Changing an antibody Fv against a Planctomycetia nucleic acid-binding protein

The target was a nucleic acid-binding protein from Planctomycetia, possibly a single domain of it: MLEKFRDDAVFADAHYWIAMLNPCDQWHQQVRIVSERLGKVTIVTTDEVLTEVLNAFSGYGKGPRNAVCGLLYRMRLNKSIVIVEQSRASFDFGLSLYDARNDKGYSLVDCISMNTMRRMVIQRILTADQHFAQEGFTVLIK

The starting Fv, numbered sequentially along each chain: VH: EVQLVESGGGLVQPGGSLRLSCAASGFTISDYYMHWVRQAPGKGLEWVAAINAKNGNTYYADSVKGRFTISADTSKNTAYLQMNSLRAEDTAVYYCSRRRGSGPFYVWGQGTLVTVSS VL: DIQMTQSPSSLSASVGDRVTITCRASQDIYNGLAWYQQKPGKAPKLLIYSADDLQSGVPSRFSGSRSGTDFTLTISSLQPEDFATYYCQQYFDVAVTFGQGTKVEIK

The predicted pose of the binder on its target:
Amino acid sequence: MLEKFRDDAVFADAHYWIAMLNPCDQWHQQVRIVSERLGKVTIVTTDEVLTEVLNAFSGYGKGPRNAVCGLLYRMRLNKSIVIVEQSRASFDFGLSLYDARNDKGYSLVDCISMNTMRRMVIQRILTADQHFAQEGFTVLIK
Amino acid sequence: EVQLVESGGGLVQPGGSLRLSCAASGFTISDYYMHWVRQAPGKGLEWVAAINAKNGNTYYADSVKGRFTISADTSKNTAYLQMNSLRAEDTAVYYCSRRRGSGPFYVWGQGTLVTVSS
Amino acid sequence: DIQMTQSPSSLSASVGDRVTITCRASQDIYNGLAWYQQKPGKAPKLLIYSADDLQSGVPSRFSGSRSGTDFTLTISSLQPEDFATYYCQQYFDVAVTFGQGTKVEIK
């Protein structure tokens, strides 16, 4: 059962944002339900995650491409959403983890997300991806 | 009611050792990060160490690395700070606190005084 | 380490005055900033978290704001019980850091 911690931030990966935007996504309903149960909470994501989101809508034409850009602009204005900027440091630390877990199927974006969560003391993530559970995080989409 | 009670402070000579305890009640420490923060007499607050009581991961300020060890005993609902090779600059009131993941320090103990003096 | 530069180090004000205390972070900490009040001989007490959210039970005369890496604590009308030392704290990292403190003295 999800506890209501307004100040206990959650990380959101690309699956969360894609599912929120696309009503036909298999996770759309689950993501909406979990988001309502969390209530007002700080949501943390990264430029690298948002890059994946934008890429996912690349081939859908003008309507969906405009919609995802609109989402990003609204996110930047929402004080409950923190977008951690990309940097050389985030890339290099992500690459170090990517290299250290060479037996895992983690993408570089996953590694950057995991590093961000560890740095920011974030335990909970809005994803269905069990890779995060393997690294000891609490996966909120089940 | 959530409470944190620090104990184990006292007078110790330089190079000595001391173990502080932080007994928690009203919550289960395995769901939290437990922190130590110190304050030298007349000075500001300085973070010392943290532990994720669920997985055992630890974090230390540079000023105490290699000398202090934070630990947690979930069966006793207690966090500890083992302080070795103590120096005069370690003289402070030591507070313990908890974090809800990425949150601030909502609850503080009353502190325990450590005095390192010849 | 993320450094927090807090100013002023002390101030004197009269009951009813508006008091402003500032902190600057050495890098972006987003909304990961808290304000604490500490009275002599006591542990710090949380006032503001997430830069501008008021902790439960804290009087509404306290408020926080953020502009980039600059953070402000405001007491809109100083009361006698507000005589204390105030600290900002970044908690963006697990390795939290505090400002140097601001002692508020009543004239």
């Amino acid at each position: 059962m999800l506890e209501k911690f307004r100040d206990d931030a959650v990380f959101a990966d690309a699956h969360y944002w894609i599912a929120m935007l696309n009503p036909c996504d298999q996770w759309h309903q689950q993501v909406r339900i979990v988001s309502e149960r969390l209530g007002k909470v700080t949501i943390v994501t990264t430029d690298e995650v948002l890059t994946e989101v934008l890429n996912a809508f690349s081939g859908y034409g003008k309507g969906p491409r405009n919609a995802v850009c609109g989402l990003l602009y609204r996110m930047r204005l929402n004080k409950s959403i923190v977008i951690v900027e990309q940097s050389r440091a985030s890339f290099d630390f992500g690459l170090s983890l990517y290299d250290a877990r060479n037996d895992k199927g983690y993408s570089l974006v996953d590694c950057i997300s995991m590093n961000t969560m560890r740095r920011m003391v974030i335990q909970r993530i809005l994803t269905a991806d069990q890779h995060f559970a393997q690294e000891g995080f609490t996966v909120l989409i089940k | 009611e959530v409470q944190l009670v620090e104990s184990g402070g006292g007078l110790v000579q330089p190079g000595g050792s001391l173990r502080l305890s932080c007994a928690a009640s009203g919550f289960t420490i395995s769901d939290y990060y437990m922190h130590w923060v110190r304050q030298a007499p007349g000075k500001g607050l300085e973070w010392v160490a943290a532990i994720n009581a669920k997985n055992g991961n630890t974090y230390y300020a540079d000023s105490v690395k290699g000398r202090f060890t934070i630990s947690a005993d979930t069966s006793k609902n207690t966090a500890y700070l083992q302080m070795n090779s103590l120096r005069a600059e370690d003289t402070a009131v030591y507070y313990c606190s908890r974090r809800r993941g990425s949150g601030p320090f909502y609850v503080w103990g009353q502190g325990t005084l450590v005095t390192v003096s010849s | 380490d993320i450094q927090m530069t807090q100013s002023p180090s002390s101030l004197s004000a009269s009951v009813g005055d508006r008091v402003t205390i500032t902190c600057r972070a050495s890098q972006d900490i987003y909304n990961g900033l808290a304000w604490y009040q500490q009275k002599p001989g006591k542990a710090p007490k949380l006032l503001i978290y997430s830069a501008d959210d008021l902790q439960s039970g804290v009087p509404s005369r306290f408020s926080g704001s953020r502009s980039g890496t600059d953070f402000t604590l405001t007491i809109s009308s100083l009361q006698p019980e507000d005589f204390a030392t105030y600290y900002c704290q970044q908690y963006f990292d697990v390795a939290v850091t505090f400002g140097q403190g601001t002692k508020v003295e009543i004239k």

All structures and outcomes here were computed predictions, not laboratory measurements.

Trial 1 put histidine in place of VH Tyr33 and valine in place of VL Asp52, and predicted binding was greatly reduced. Tyr33, in CDR-H1, had rested against target Val121, while Asp52, in CDR-L2, had formed a salt bridge that valine cannot make with target Lys79. The variant could not be placed reliably, so the starting design remained the template, the best design so far.

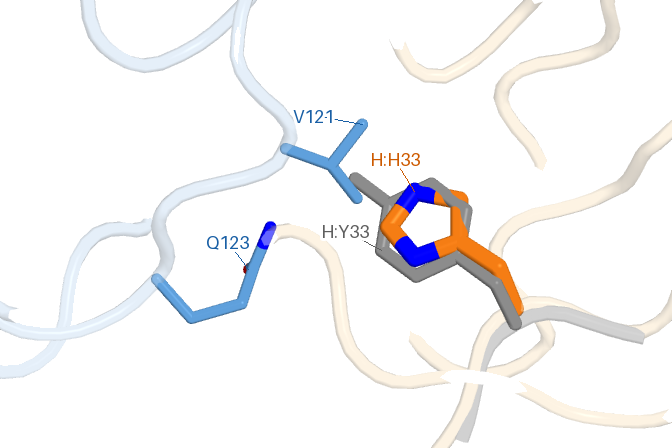
Histidine in place of VH Tyr33, overlaid on the template's pose near target Val121 and Gln123, with the old side chain gray, the new orange and the target's residues blue. Only one of the repeated predictions is pictured each time, with dashes for its possible hydrogen bonds; the text goes by what most predictions agree on, which may be fewer bonds.

Trial 2 introduced asparagine in place of VH Tyr33, tyrosine in place of VH Arg99 and proline in place of VH Gly101. Predicted affinity was far lower. All three original residues had lain near target Val121, and proline may have restricted CDR-H3, but no dependable pose emerged to confirm this. The template stayed.

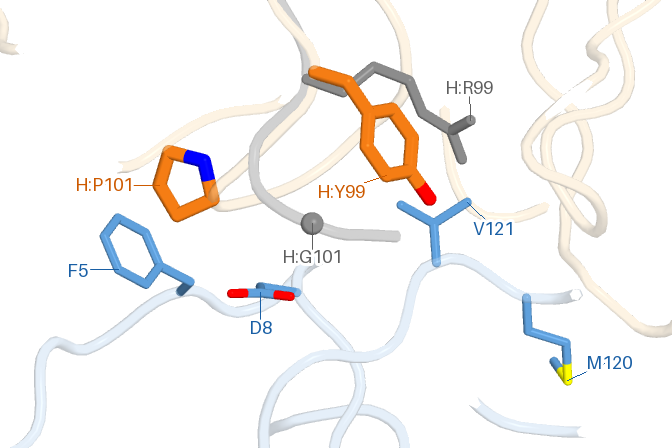
Tyrosine in place of VH Arg99 and proline in place of VH Gly101, overlaid on the template's pose near target Asp8 and Val121.

With leucine in place of both VH Ile29 and VL Phe92, trial 3 underperformed heavily in silico and was dropped. Ile29 had made no lasting target contact, whereas Phe92, in CDR-L3, had lain against the target's helical Arg119 and Met120. Losing that ring seemed the likelier cause, though the variant's placement was uncertain.

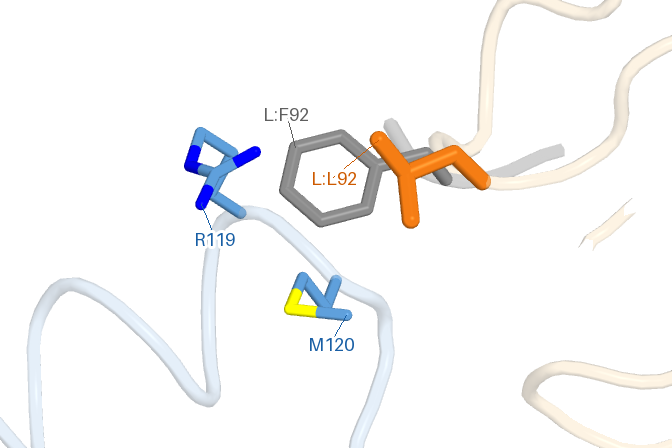
Leucine in place of VL Phe92, with target Arg119 and Met120.

Trial 4 paired leucine in place of VH Ile29 with arginine in place of VH Tyr106, and predicted binding was improved. Tyr106, in CDR-H3, had hydrogen-bonded to target Asp7; arginine formed salt bridges with both Glu3 and Asp7, a turn apart on the same helix. VH Arg100 also settled against Asp7 as VH Pro104 drew back. Leu29 made no steady contact, so charge pairing was the plausible explanation. Both changes entered the template.

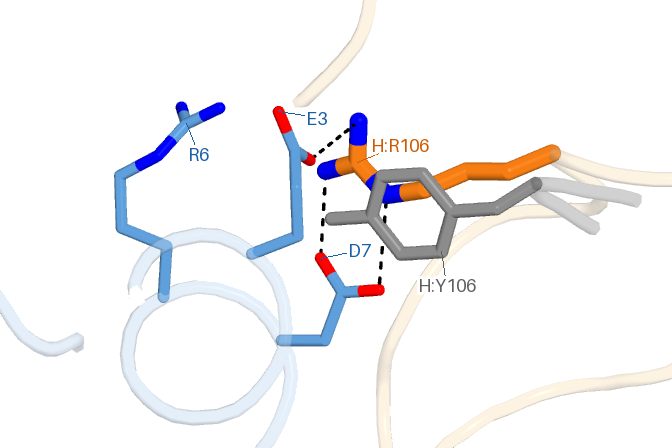
Arginine in place of VH Tyr106, with target Glu3, Arg6 and Asp7.

Glycine in place of VH Arg99, asparagine in place of VH Gly101 and tyrosine in place of VL Phe92 gave trial 5 a much lower predicted affinity. The original VH residues had only grazed the target, but moving a glycine may have reshaped CDR-H3. Without a trustworthy pose the cause was unresolved, and nothing was kept.

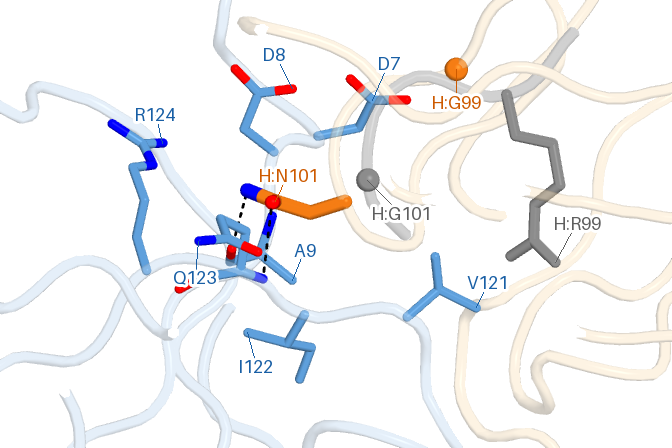
Glycine in place of VH Arg99 and asparagine in place of VH Gly101, with target Asp7, Asp8 and Val121.

In trial 6, lysine in place of both VH Ser102 and VH Arg106 sharply reduced predicted binding. Ser102 had hydrogen-bonded to the backbone of target Asp7, Ala9 and Val121, where a long side chain might not fit. Lysine retained Arg106's charge but lacked its broad guanidinium group. No convincing pose was found, and the template stood.

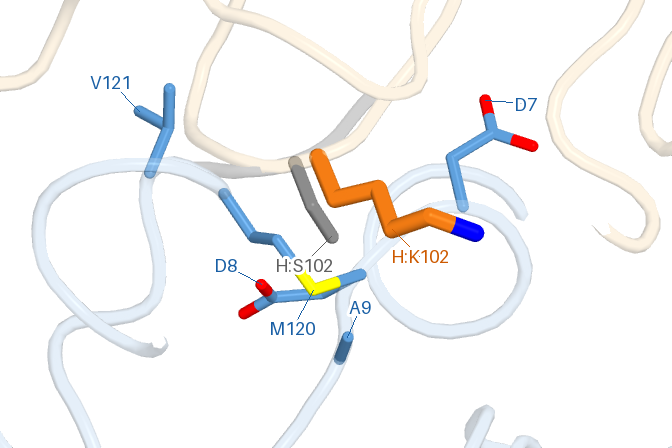
Lysine in place of VH Ser102, with target Asp7, Ala9 and Val121.

Trial 7 tested arginine in place of VH Gly103, serine in place of VH Pro104 and histidine in place of VL framework Tyr49; it underperformed in silico and was discarded. Arg103 touched target Asp7 and Asp8, but the backbone hydrogen bonds from VH Gly103 and Ser102 to Asp7 disappeared, as did VH Arg100's salt bridge with Asp8. Ser104 made no steady contact, and His49 lost tyrosine's hydrogen bond to target Arg6. Extra positive charge apparently could not offset these losses.

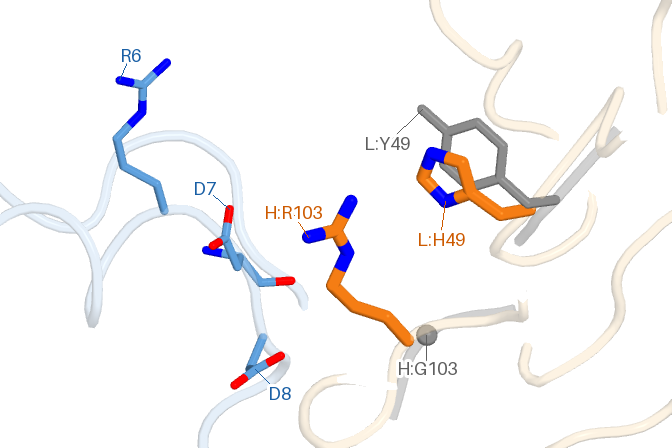
Arginine in place of VH Gly103 and histidine in place of VL Tyr49, with target Arg6, Asp7 and Asp8.

Trial 8 used asparagine in place of VL Asp52 and tyrosine in place of VL Phe92, and predicted affinity was lower. Tyrosine preserved the ring's contacts and added a hydrogen bond to target Arg119, but neutral asparagine lost the Lys79 salt bridge, the more obvious cost. CDR-H3 also gave up some contact with target Asp7. Neither change was retained.

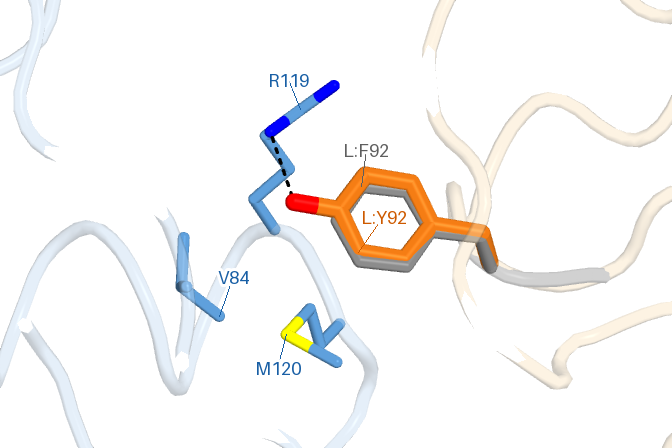
Tyrosine in place of VL Phe92, with target Val84, Arg119 and Met120.

Phenylalanine in place of both VH Tyr33 and VL Tyr30, with threonine in place of VL Phe92, reduced predicted binding in trial 9. Phe33 still met target Val121. Tyr30, in CDR-L1, had covered the target's Val82–Val84 strand and hydrogen-bonded to the Glu85 backbone; without the hydroxyl, only the Val82 contact survived. Thr92 merely brushed target Met120, and VH salt bridges to Glu3 and Asp8 vanished, although VL Asp53 gained one with target Lys40. The template was kept.

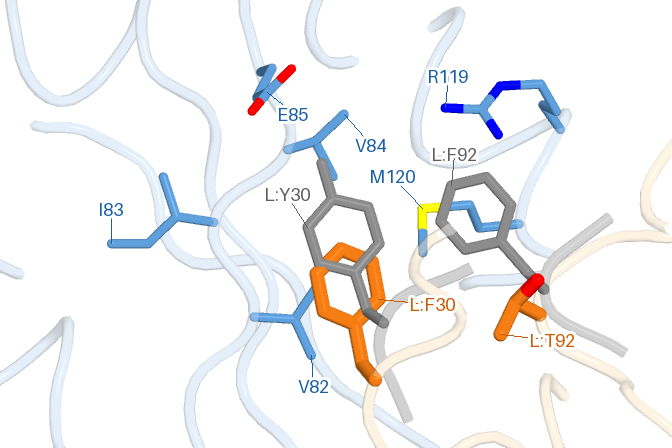
Phenylalanine in place of VL Tyr30 and threonine in place of VL Phe92, with target Val82 to Glu85, Arg119 and Met120.

Trial 10, with valine in place of VH Tyr33 and tyrosine in place of VL Asn31, outperformed the template in silico. Valine maintained the hydrophobic contact with target Val121, so a ring was not essential there. Asn31 had scarcely reached target Lys79, whereas tyrosine lay against it, plausibly because a ring suits lysine's long hydrocarbon stem. VH Arg106 also drew closer to target Glu3. Both changes were carried forward.

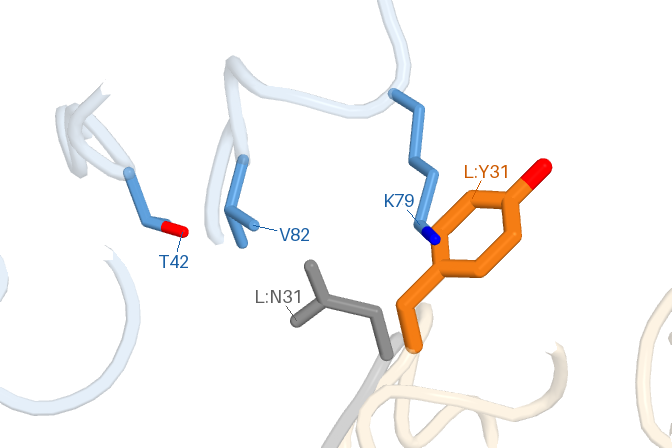
Tyrosine in place of VL Asn31, with target Thr42, Lys79 and Val82.

Trial 11 placed leucine in place of VL Tyr30, proline in place of VL Asp53 and leucine in place of VL Val94. Predicted affinity was far lower, and the template remained. The changes removed Tyr30's ring and hydroxyl and Asp53's salt bridges with target Arg6 and Lys79. They also enlarged a residue that had touched target Val121 and bonded backbone to backbone with Arg119. The pose was too uncertain to apportion blame.

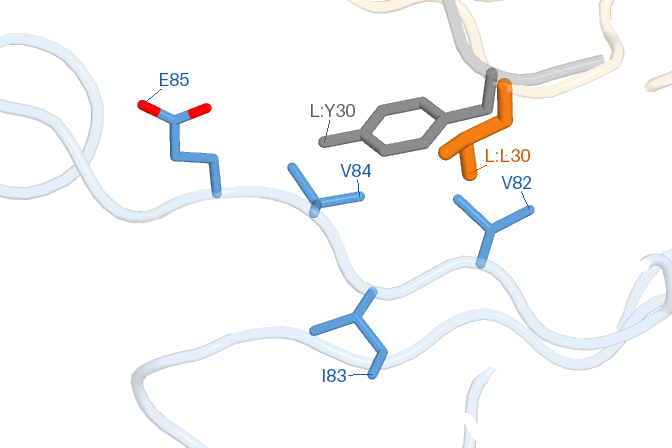
Leucine in place of VL Tyr30, overlaid on the template's pose beside target Val82 to Glu85.

Lysine in place of VH Arg100 and glycine in place of VH Ser102 underperformed in silico in trial 12 and were set aside. Lysine lost arginine's salt bridge with target Asp8. Gly102 kept a backbone bond to target Val121, but the hydrogen bonds from positions 102 and 103 to Asp7 went. VH Gly101's new backbone bond to target Ala9 apparently did not compensate.

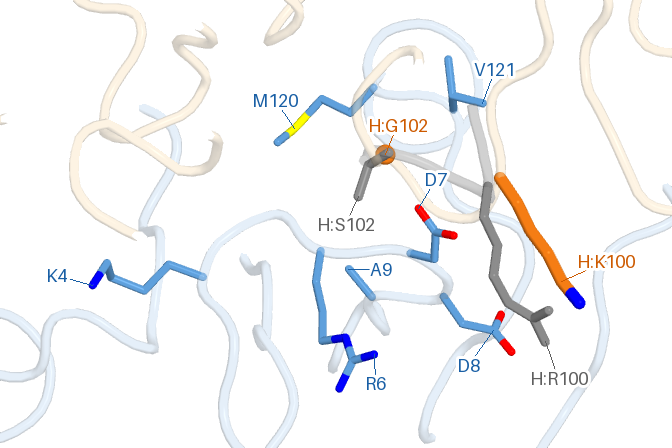
Lysine in place of VH Arg100 and glycine in place of VH Ser102, with target Asp7, Asp8, Ala9 and Val121.

Trial 13 combined phenylalanine in place of VL Tyr30, aspartate in place of VL Ser56 and serine in place of VL Asp93; predicted binding was reduced. Phe30 again held only target Val82, suggesting that the hydroxyl anchored the ring along the strand. Ser93 forfeited the salt bridge with target Arg119, and Asp56 only skimmed target Lys4. None was adopted.

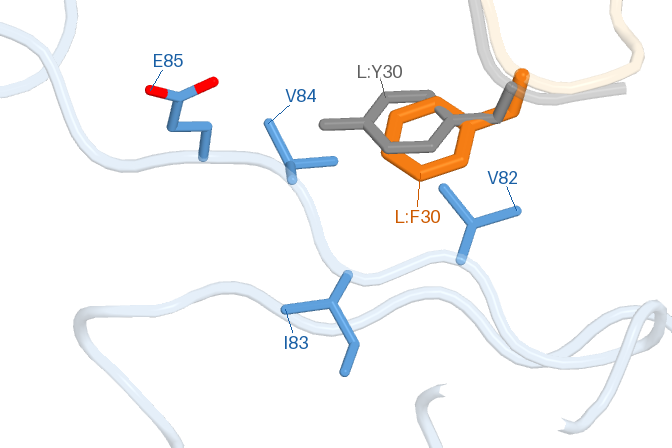
Phenylalanine in place of VL Tyr30, with target Val82 to Glu85.

Trial 14 joined lysine in place of VH Arg100 and glycine in place of VH Ser102 with asparagine in place of VL Gly32, and predicted affinity was higher. This time Lys100 lay against target Asp7 and formed the Asp8 salt bridge. Gly102 touched only lightly and Gly103 lost its bond to Asp7, but VH Gly101 bonded to the backbones of target Ala9 and Val121. Asn32 alone distinguished this variant from trial 12, yet made no steady target contact, so its benefit was presumably indirect, perhaps through loop shape. All three changes entered the template.

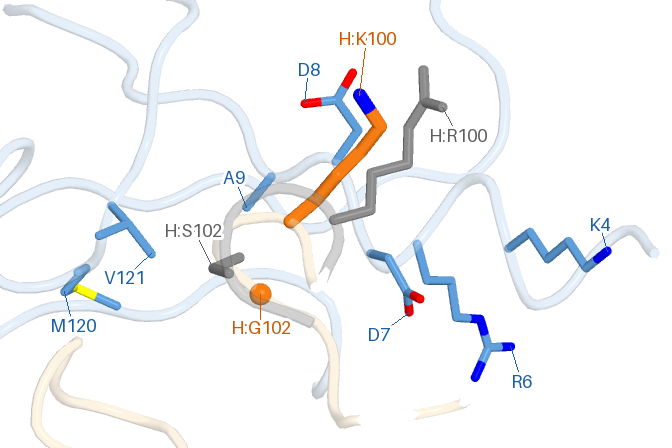
Lysine in place of VH Arg100 and glycine in place of VH Ser102, with target Arg6, Asp7, Asp8, Ala9 and Val121.

In trial 15, glutamate in place of VH Arg106 and phenylalanine in place of VL Tyr31 greatly reduced predicted binding. Arg106 had paired with target Asp7, which glutamate would be expected to repel, while Phe31 removed a hydroxyl near target Lys79. Charge reversal was the likelier cause, but no reliable pose was obtained. The template stayed.

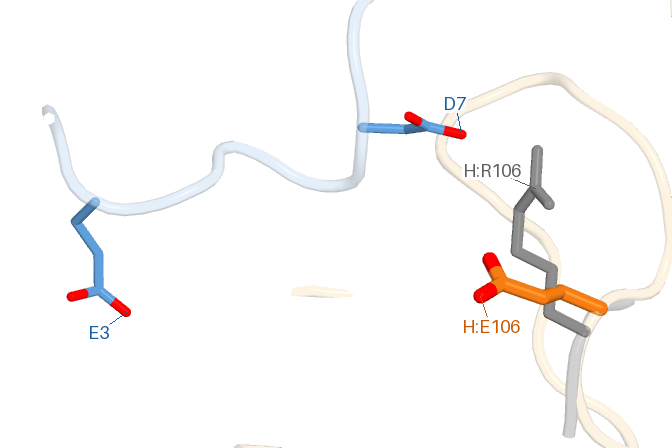
Glutamate in place of VH Arg106, with target Glu3 and Asp7.

The best design came from trial 14, carrying VH Leu29, Val33, Lys100, Gly102 and Arg106 with VL Tyr31 and Asn32. It far outperformed the start in silico, with a confidently modelled interface.

Its sequence: VH: EVQLVESGGGLVQPGGSLRLSCAASGFTLSDYVMHWVRQAPGKGLEWVAAINAKNGNTYYADSVKGRFTISADTSKNTAYLQMNSLRAEDTAVYYCSRRKGGGPFRVWGQGTLVTVSS VL: DIQMTQSPSSLSASVGDRVTITCRASQDIYYNLAWYQQKPGKAPKLLIYSADDLQSGVPSRFSGSRSGTDFTLTISSLQPEDFATYYCQQYFDVAVTFGQGTKVEIK

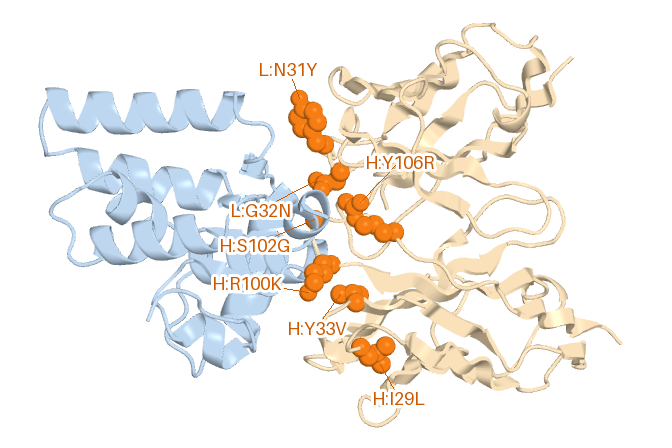
The whole final complex, with the target pale blue, the binder pale orange and side chains that differ from the start as orange spheres.

The predictions favored matching the target's charges: arginine at VH 106 and a basic residue at VH 100 facing Asp7 and Asp8, aspartates at VL 52 and 53 facing Lys79 and Arg6, and aspartate at VL 93 facing Arg119. They favored tyrosine at VL 30 along the Val82 strand, tyrosine at VL 31 against Lys79, phenylalanine at VL 92 over Arg119 and Met120, and valines at VH 33 and VL 94 against Val121. Small residues at VH 101 to 103 suited the close approach to the target's backbone, with the Lys100 and Gly102 pair favored only alongside VL Asn32.

Although these changes were only tested in combinations, the predictions argued against removing or reversing the paired charges, losing the VL Tyr30 hydroxyl or VL Phe92 ring, placing polar residues at VH 33, and crowding the tip of CDR-H3.